Fitting a nanobody to the sheet surface of a DUF1653 protein

A protein surface that mixes nonpolar and charged side chains poses a problem of solvation. A binder gains by covering the nonpolar groups, but pays for any polar group that it strips of water and leaves unpaired. The target here, a DUF1653 domain-containing protein from the Microgenomates group, presents such a surface on its strands and adjoining loops. All structures and binding effects described come from computation, not measurement.

Target sequence: MKHKTQEELQKEVSNALGKVKVGELYVHYKHPDKYYVVEFVGVLENFEEVCVGYRALYGKGILWVRTLKDFMAKVEVEGKRVKRFSYVK

Starting nanobody: QVQLVESGGGLVQAGGSLRLSCTASGRTLSGFEFAWFRQAPGKEREFLATVDWDDDDTYYMDSVKGRFTISRDKGKNTVYLQMDSLKPEDTAVYYCTALSLRSAGDAYWGQGTQVTVSS

The predicted pose of the binder on its target:
């Protein structure tokens, strides 16, 4: 497989930064009483996939990582499609 | 509705200390988590520490652990940030936020208080 160029990767990261707000709060649909802050957007080297790093504001403050696609996804809950993570203004 | 007012900011020499206060009003605070953030000019907002209002559970970012202490006084409806061993890099506007644990997406922010650490 051919690897992406530096320009292609930078463009993908820039696009992700337009969709996910670093430094801002989010909540997960399964645990609406638990807040996260997005800390970074980066590229997972092995798959050249853009990922989002987000930190729990509870417990031990775990820093979680998920692909951008998965972070932004909608999931089906009781017949309704809801955002996996919702922005908290 | 929760109203938050930060105070205690100011100018301090490196190595000094400040205590910030965040006084809440408007409703009971059971079911809230409080957090301190800061934002320096040209930088994104940075999370620092949290305290759970009900059980006093706390968490600190590594950048401030050991230097900053978050606490709350239920009798005064106030959350504190004790800042010791201050560095010029701590210069920022500091914000308090109240995060509802019962109504996800209900976050309340104070106006911020300026902390300036001179070298």
């Amino acid at each position: 497989m051919k690897h992406k160029t530096q320009e292609e990767l930078q463009k993908e990261v820039s696009n992700a930064l337009g969709k996910v707000k670093v430094g801002e709060l989010y909540v997960h649909y399964k645990h609406p009483d638990k807040y996260y802050v997005v800390e970074f957007v980066g590229v997972l080297e092995n798959f050249e996939e853009v990922c989002v790093g987000y930190r729990a504001l509870y417990g031990k403050g775990i820093l979680w990582v998920r692909t951008l696609k998965d972070f932004m996804a909608k999931v089906e809950v009781e017949g309704k499609r809801v955002k996996r993570f919702s922005y908290v203004k | 509705q929760v109203q938050l007012v930060e105070s205690g900011g100011g100018l301090v020499q490196a190595g000094g200390s400040l205590r910030l206060s965040c006084t809440a009003s408007g409703r009971t605070l059971s079911g809230f988590e409080f957090a301190w953030f800061r934002q320096a000019p040209g930088k994104e907002r940075e999370f620092l520490a949290t305290v759970d209002w009900d059980d006093d559970d706390t968490y600190y970012m590594d950048s401030v652990k050991g230097r900053f202490t978050i606490s709350r006084d239920k009798g005064k409806n106030t959350v504190y940030l004790q800042m010791d061993s201050l560095k010029p890099e701590d210069t920022a506007v500091y914000y308090c936020t109240a995060l509802s644990l019962r109504s996800a997406g209900d976050a309340y922010w104070g106006q911020g208080t300026q902390v300036t650490v001179s070298s």

Numbering is sequential along each chain and follows no antibody scheme. At the outset, the binder's framework residues Glu44, Phe47, Met61 and Trp109 lie against target Val22, Leu57, Arg55 and Leu25, respectively, and its Arg45 forms a salt bridge with target Glu24. Of the binder's variable loops, CDR2 meets target Arg55, Lys60 and Gly61, while CDR3 meets target Pro32, Asp33 and Tyr35. Each step changes the best design so far, called the incumbent.

Step 1. Applied to the starting design, p.Ser100Arg is predicted to disfavor binding. Ser100, in CDR3, makes a backbone hydrogen bond to target Tyr35. The arginine variant cannot be placed reliably on the target, so its contacts offer no explanation, and the starting design stays.

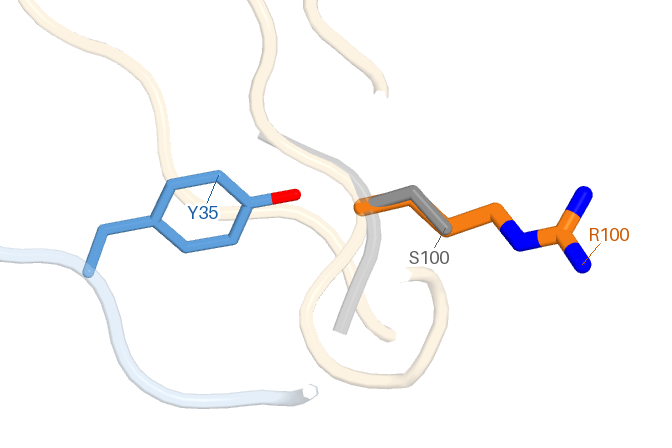
The p.Ser100Arg change beside target Tyr35, with the old side chain gray, the new one orange and the target blue. Here and below, any dashes link polar atoms that lie close in one sampled model; the discussion ignores those that don't recur across predictions.

Step 2. The modelled interface of p.Glu33Tyr/p.Tyr59Phe is likely better than the incumbent's. In CDR1, Glu33 only grazes target Leu57 and Tyr58, whereas tyrosine rests against Tyr58. In CDR2, Phe59 gives up a hydrogen bond to target Arg55 but still covers Lys60 and Gly61, and framework Phe37 gains contact with target Val37. Added nonpolar packing may explain the gain, though neither change is isolated. Both are kept.

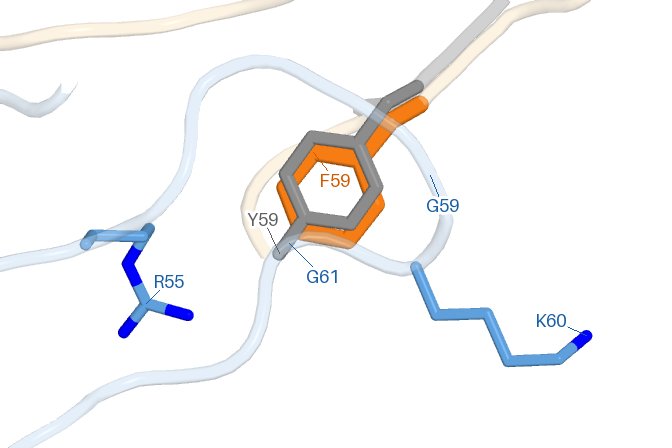
The p.Tyr59Phe change with target Arg55, Gly59, Lys60 and Gly61.

Step 3. Set against the incumbent, p.Leu99Val is inferior in predicted binding. Both CDR3 side chains contact target Tyr35, and binder Thr50 even gains a hydrogen bond to the backbone of target Leu57. The contacts do not explain the decline, although the shorter valine may fill the space less well. Leucine stays.

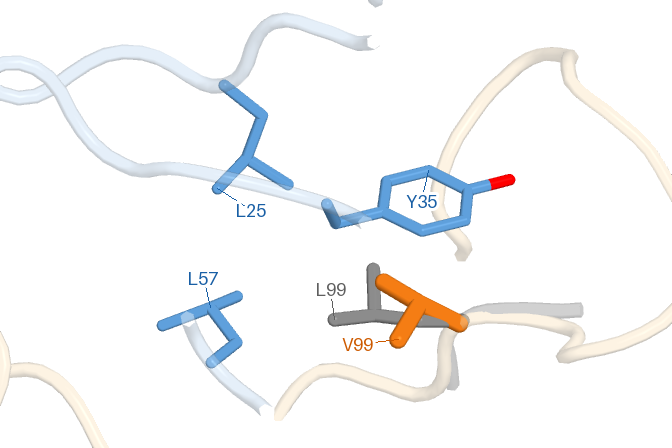
The p.Leu99Val change with target Leu25, Tyr35 and Leu57.

Step 4. The pair p.Phe59Tyr/p.Leu101Gly is computed to disfavor binding. The restored hydroxyl at 59 bonds to target Arg55 again, while glycine in CDR3 loses most of leucine's contact with target Asp33. Glycine may also loosen the loop. The regained hydrogen bond does not carry the pair, and both changes are dropped.

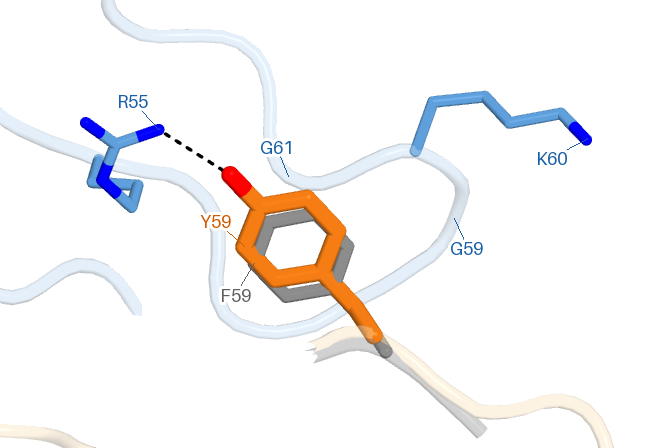
The p.Phe59Tyr change with target Arg55, Gly59, Lys60 and Gly61.

Step 5. With p.Leu101Pro, the interface is expected to be better than the incumbent's. Proline also leaves target Asp33 almost untouched, and binder Ala104 eases off target Pro32. However, binder Phe37 now reaches target Leu25 and Leu57, and binder Thr50 bonds to the Leu57 backbone. Proline's restricted backbone plausibly shapes CDR3 so that the rest of the binder seats better. It is carried forward.

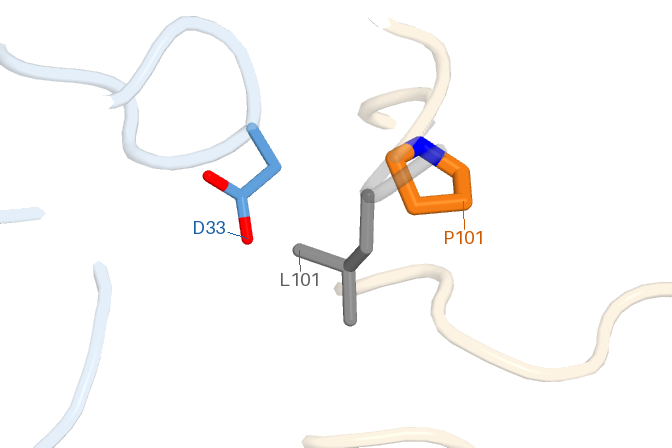
The p.Leu101Pro change beside target Asp33.

Step 6. The p.Tyr33Phe/p.Asp106Asn variant is inferior to the incumbent in modelled binding. The ring at 33 still meets target Tyr58, and CDR3 residue 106 keeps its backbone hydrogen bond to target Tyr35. The cost may be indirect, since target Leu57 loses both its contact with binder Phe37 and its bond to binder Thr50. Neither change is kept.

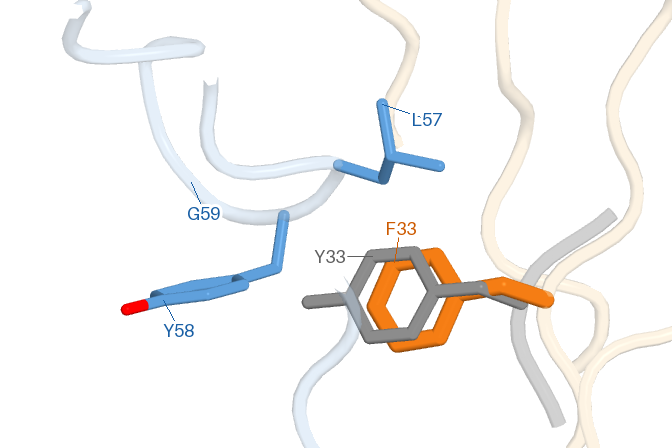
The p.Tyr33Phe change with target Leu57, Tyr58 and Gly59.

Step 7. Applied to the incumbent, p.Tyr33Phe/p.Thr50Trp strongly disfavors predicted binding. Phe33 holds the contact with target Tyr58. In CDR2, tryptophan spreads over target Leu57, Tyr58 and Gly59 but forfeits threonine's bond to the Leu57 backbone, and binder Phe37 parts from target Leu25 and Leu57. The bulky indole may wedge the surfaces apart. The pair is discarded.

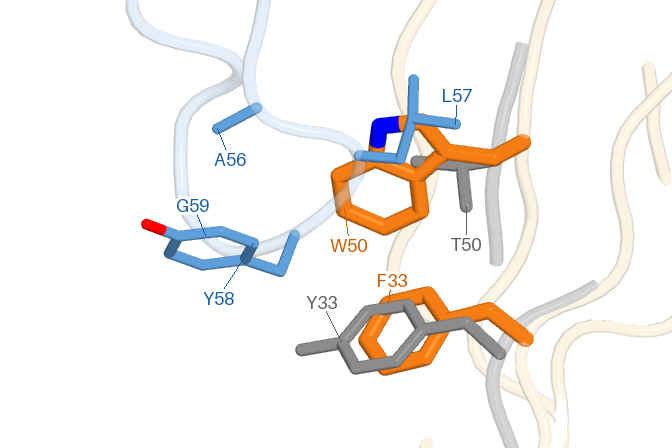
The p.Thr50Trp and p.Tyr33Phe changes with target Ala56, Leu57, Tyr58 and Gly59.

Step 8. The computed interface of p.Arg102Lys/p.Ser103His/p.Ala107Met is likely far worse than the incumbent's. These CDR3 positions begin with little contact: Arg102 has no steady partner, Ser103 brushes target Pro32, and Ala107 skims target Leu25, Tyr35 and Val88. No dependable complex emerges for the variant, so the cause is unresolved and the incumbent stands.

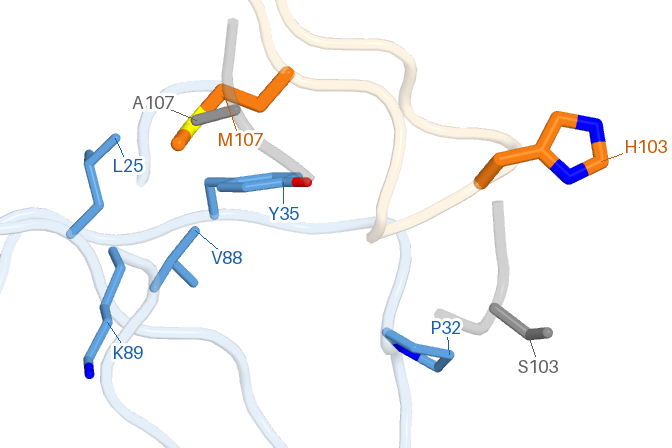
The p.Ala107Met and p.Ser103His changes with target Leu25, Pro32, Tyr35, Val88 and Lys89.

Step 9. Compared with the incumbent, p.Tyr33Phe/p.Ser100Leu/p.Ala107Tyr is far inferior in predicted binding. Its placement is too uncertain to show what becomes of the contacts with target Tyr58 and Tyr35. As in step 8, binder Ala107 is enlarged, which suggests crowding, but the accompanying changes could equally be responsible. None is retained.

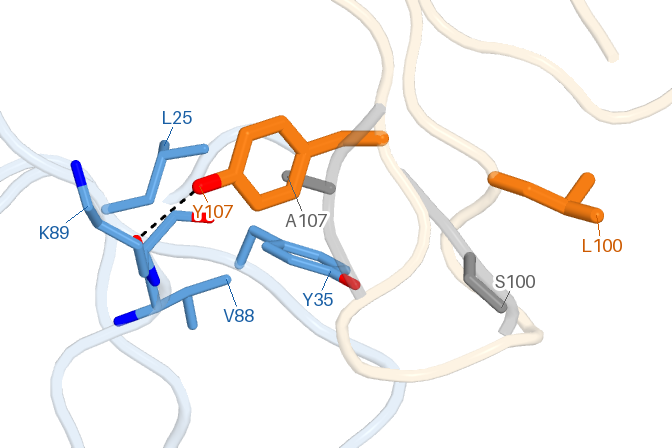
The p.Ala107Tyr and p.Ser100Leu changes with target Leu25, Tyr35, Val88 and Lys89.

Step 10. The pair p.Tyr33Val/p.Asp106Gln is predicted to favor binding. Val33 abandons target Tyr58 and only brushes Leu57, while Gln106 preserves the backbone bond to target Tyr35. Target Leu57 loses the same two interactions as in step 6, so those losses alone cannot decide the outcome. The contacts do not account for this gain. The variant becomes the incumbent.

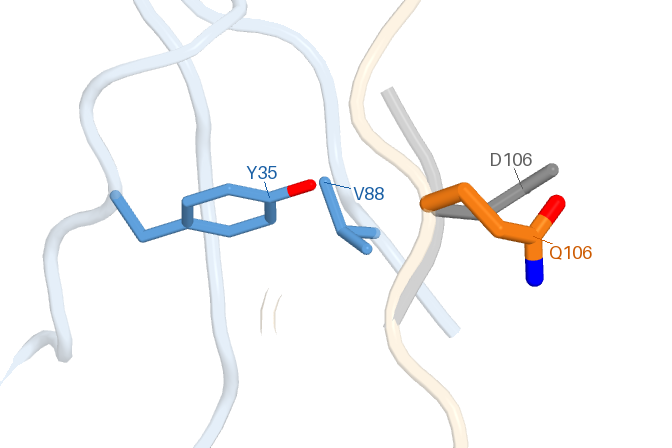
The p.Asp106Gln change with target Tyr35 and Val88.

Step 11. With p.Phe59Gly/p.Leu99Tyr, the interface is expected to be far worse. In the incumbent, Phe59 covers target Arg55, Lys60 and Gly61, and Leu99 lies against target Tyr35 and Leu57. Glycine removes the ring from one patch, and tyrosine may overfill the other, but no trustworthy structure is available to check this. Both are rejected.

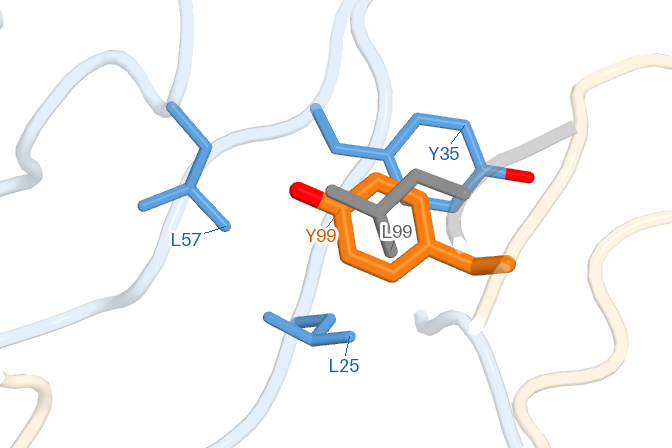
The p.Leu99Tyr change with target Leu25, Tyr35 and Leu57.

Step 12. Set against the incumbent, p.Ser100Tyr is far inferior in computed binding. The backbone hydrogen bond to target Tyr35 gives way to a glancing contact, and new packing of binder Pro101 against target Asp33 does not compensate. Accommodating the ring probably displaces the loop's main chain, which is how a side chain can break a bond it does not itself make. Serine stays.

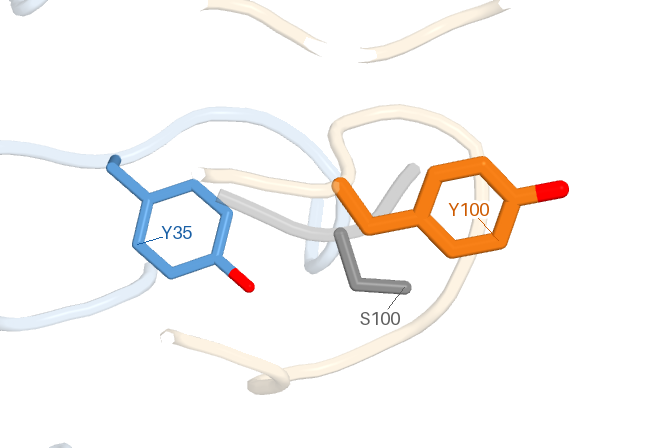
The p.Ser100Tyr change beside target Tyr35.

Step 13. Applied to the incumbent, p.Ser100Arg/p.Ser103Lys/p.Gly105Pro is predicted to be about neutral for binding. Arg100 keeps the backbone bond to target Tyr35, and Lys103 loses serine's light touch on target Pro32. Pro105 settles against target Val27, Pro32 and Tyr35, which glycine only skims. Gains and costs may cancel, and the incumbent remains.

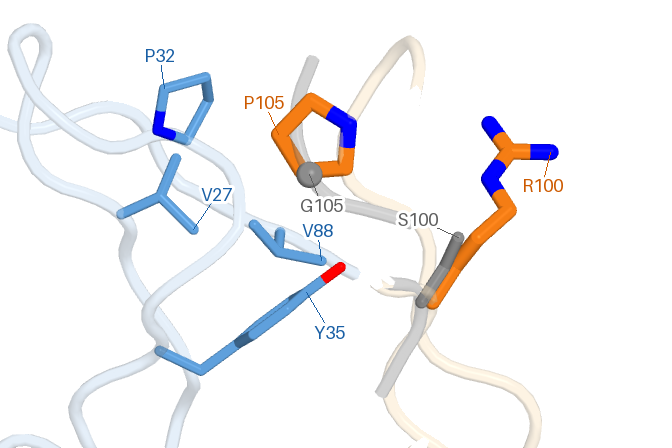
The p.Gly105Pro and p.Ser100Arg changes with target Val27, Pro32, Tyr35 and Val88.

Step 14. The modelled interface of p.Leu99Ile/p.Ser103Glu/p.Gly105Arg is likely far worse than the incumbent's. Arg105 reaches target Val27, Ser86 and Val88, Ala104 meets target Pro32, and the backbones of Glu103 and Arg105 bond to target Tyr35. Yet Ser100 loses its own bond to Tyr35, and Ile99 keeps Tyr35 but loses target Leu57. The new contacts appear to be poor substitutes for the old, and the changes are dropped.

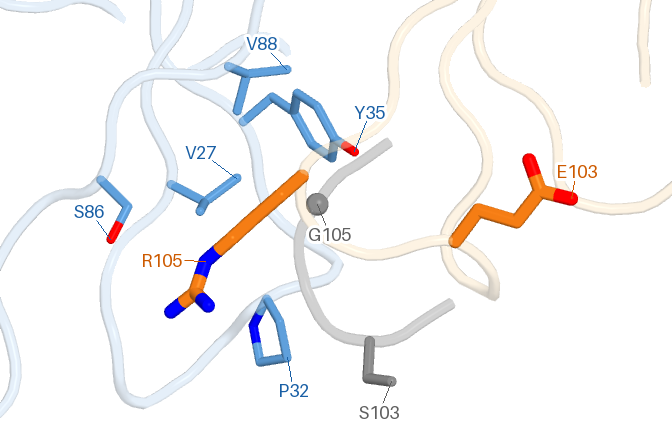
The p.Gly105Arg and p.Ser103Glu changes with target Val27, Pro32, Tyr35, Ser86 and Val88.

Step 15. The p.Ser100Thr/p.Ala104Val variant is inferior to the incumbent in predicted binding. Residue 100 retains its backbone bond to target Tyr35, and residue 104 still only grazes target Pro32, so the contacts reveal no cause. Both new residues branch at the beta carbon, which might strain the loop. Neither is adopted.

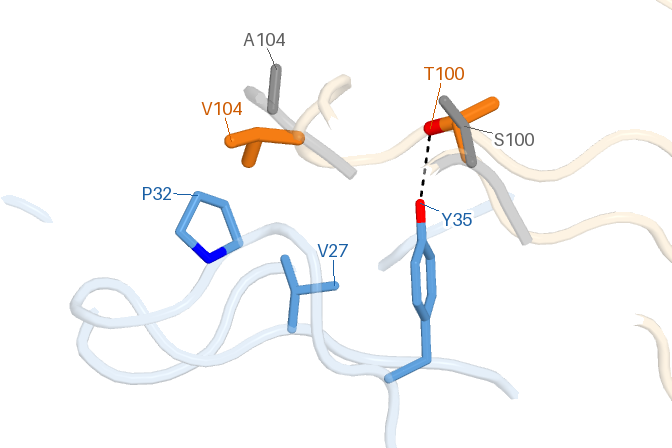
The p.Ser100Thr and p.Ala104Val changes with target Val27, Pro32 and Tyr35.

Step 16. The pair p.Phe59Tyr/p.Ala104Pro is computed to disfavor binding. Tyr59 regains its bond to target Arg55. Pro104 leaves target Pro32 as binder Ser103 moves against it, and binder Phe37 loses target Leu25. As in steps 2 and 4, the design with Phe59 fares better, perhaps because the hydroxyl's bond does not repay its desolvation. The incumbent stands.

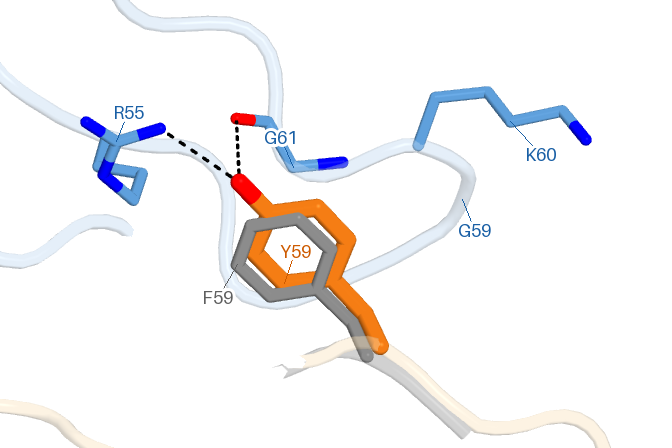
The p.Phe59Tyr change with target Arg55, Gly59, Lys60 and Gly61.

Step 17. With p.Ser100Arg/p.Ala104Pro/p.Gly105Pro, the predicted interface is likely better than the incumbent's. Arg100 holds the backbone bond to target Tyr35, Pro104 gives up alanine's faint contact with target Pro32, and Pro105 fits against target Val27, Pro32 and Tyr35. The variant differs from that of step 13 only in keeping Ser103 and adding Pro104, so consecutive prolines may preorganize the loop, or Lys103 may have been a burden. All three changes are kept.

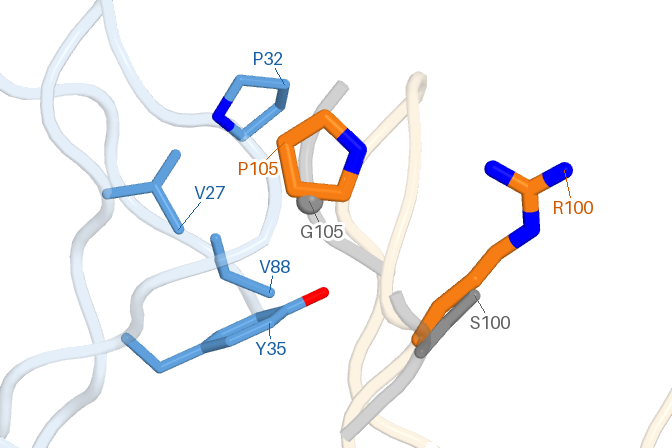
The p.Gly105Pro and p.Ser100Arg changes with target Val27, Pro32, Tyr35 and Val88.

Step 18. Set against the incumbent, p.Ala107Gln is inferior in modelled binding. Alanine skims target Leu25 and Val88, whereas glutamine presses on Val88 and bonds to its backbone. The whole binder shifts. Its Val33 meets target Tyr35, and its Arg45 and Phe47 form hydrogen bonds with target Tyr87 and Gly23, but its Glu44, Phe47 and Thr50 lose target Val22, Arg55 and Leu57, respectively. The lost packing probably outweighs the new bonds, and alanine stays.

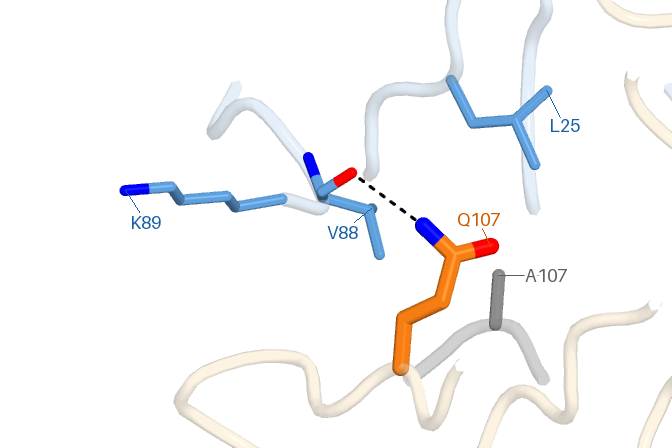
The p.Ala107Gln change with target Leu25, Val88 and Lys89.

The best design overall comes from step 17 and carries p.Glu33Val/p.Tyr59Phe/p.Ser100Arg/p.Leu101Pro/p.Ala104Pro/p.Gly105Pro/p.Asp106Gln. Its interface is modelled with confidence, and its predicted binding is far better than that of the starting design.

Final sequence: QVQLVESGGGLVQAGGSLRLSCTASGRTLSGFVFAWFRQAPGKEREFLATVDWDDDDTFYMDSVKGRFTISRDKGKNTVYLQMDSLKPEDTAVYYCTALRPRSPPQAYWGQGTQVTVSS

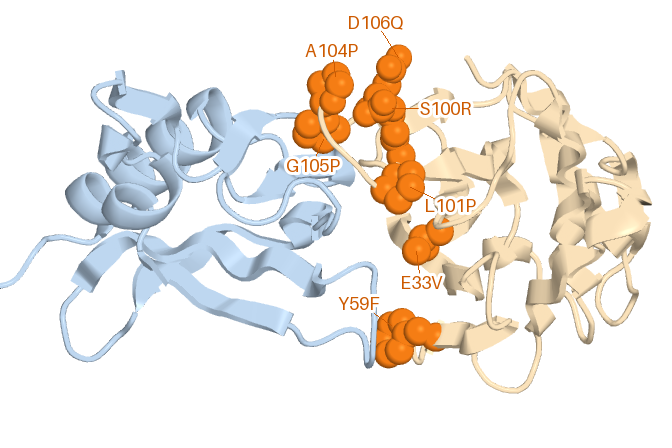
The whole final complex, with the target pale blue, the binder pale orange and the side chains that differ from the start as orange spheres.

For this target, the predictions favor a broad, largely nonpolar binder face. Phe37, Phe47, Thr50, Leu99 and Trp109 together cover target Leu25, Val37 and Leu57, and Met61 rests on target Arg55. At the edges, binder Glu44 lies against target Val22, Arg45 pairs with target Glu24, and Trp109 bonds to the backbone of target Lys89. Binder position 59 appears best served by phenylalanine over target Arg55, Lys60 and Gly61, although it is never changed alone.

In CDR3, the predictions favor backbone hydrogen bonds from positions 100 and 106 to target Tyr35, within a proline-rich loop. Pro101 helps by itself. Pro104 and Pro105, the latter seated on target Val27, Pro32 and Tyr35, are supported only in combination with Arg100, which is unfavorable alone in the starting design. The predictions argue against valine at 99, tyrosine at 100 and glutamine at 107 and, less directly, against other replacements of Leu99 and bulk at 50 or 107. An added hydrogen bond is generally not favored when established packing is lost with it.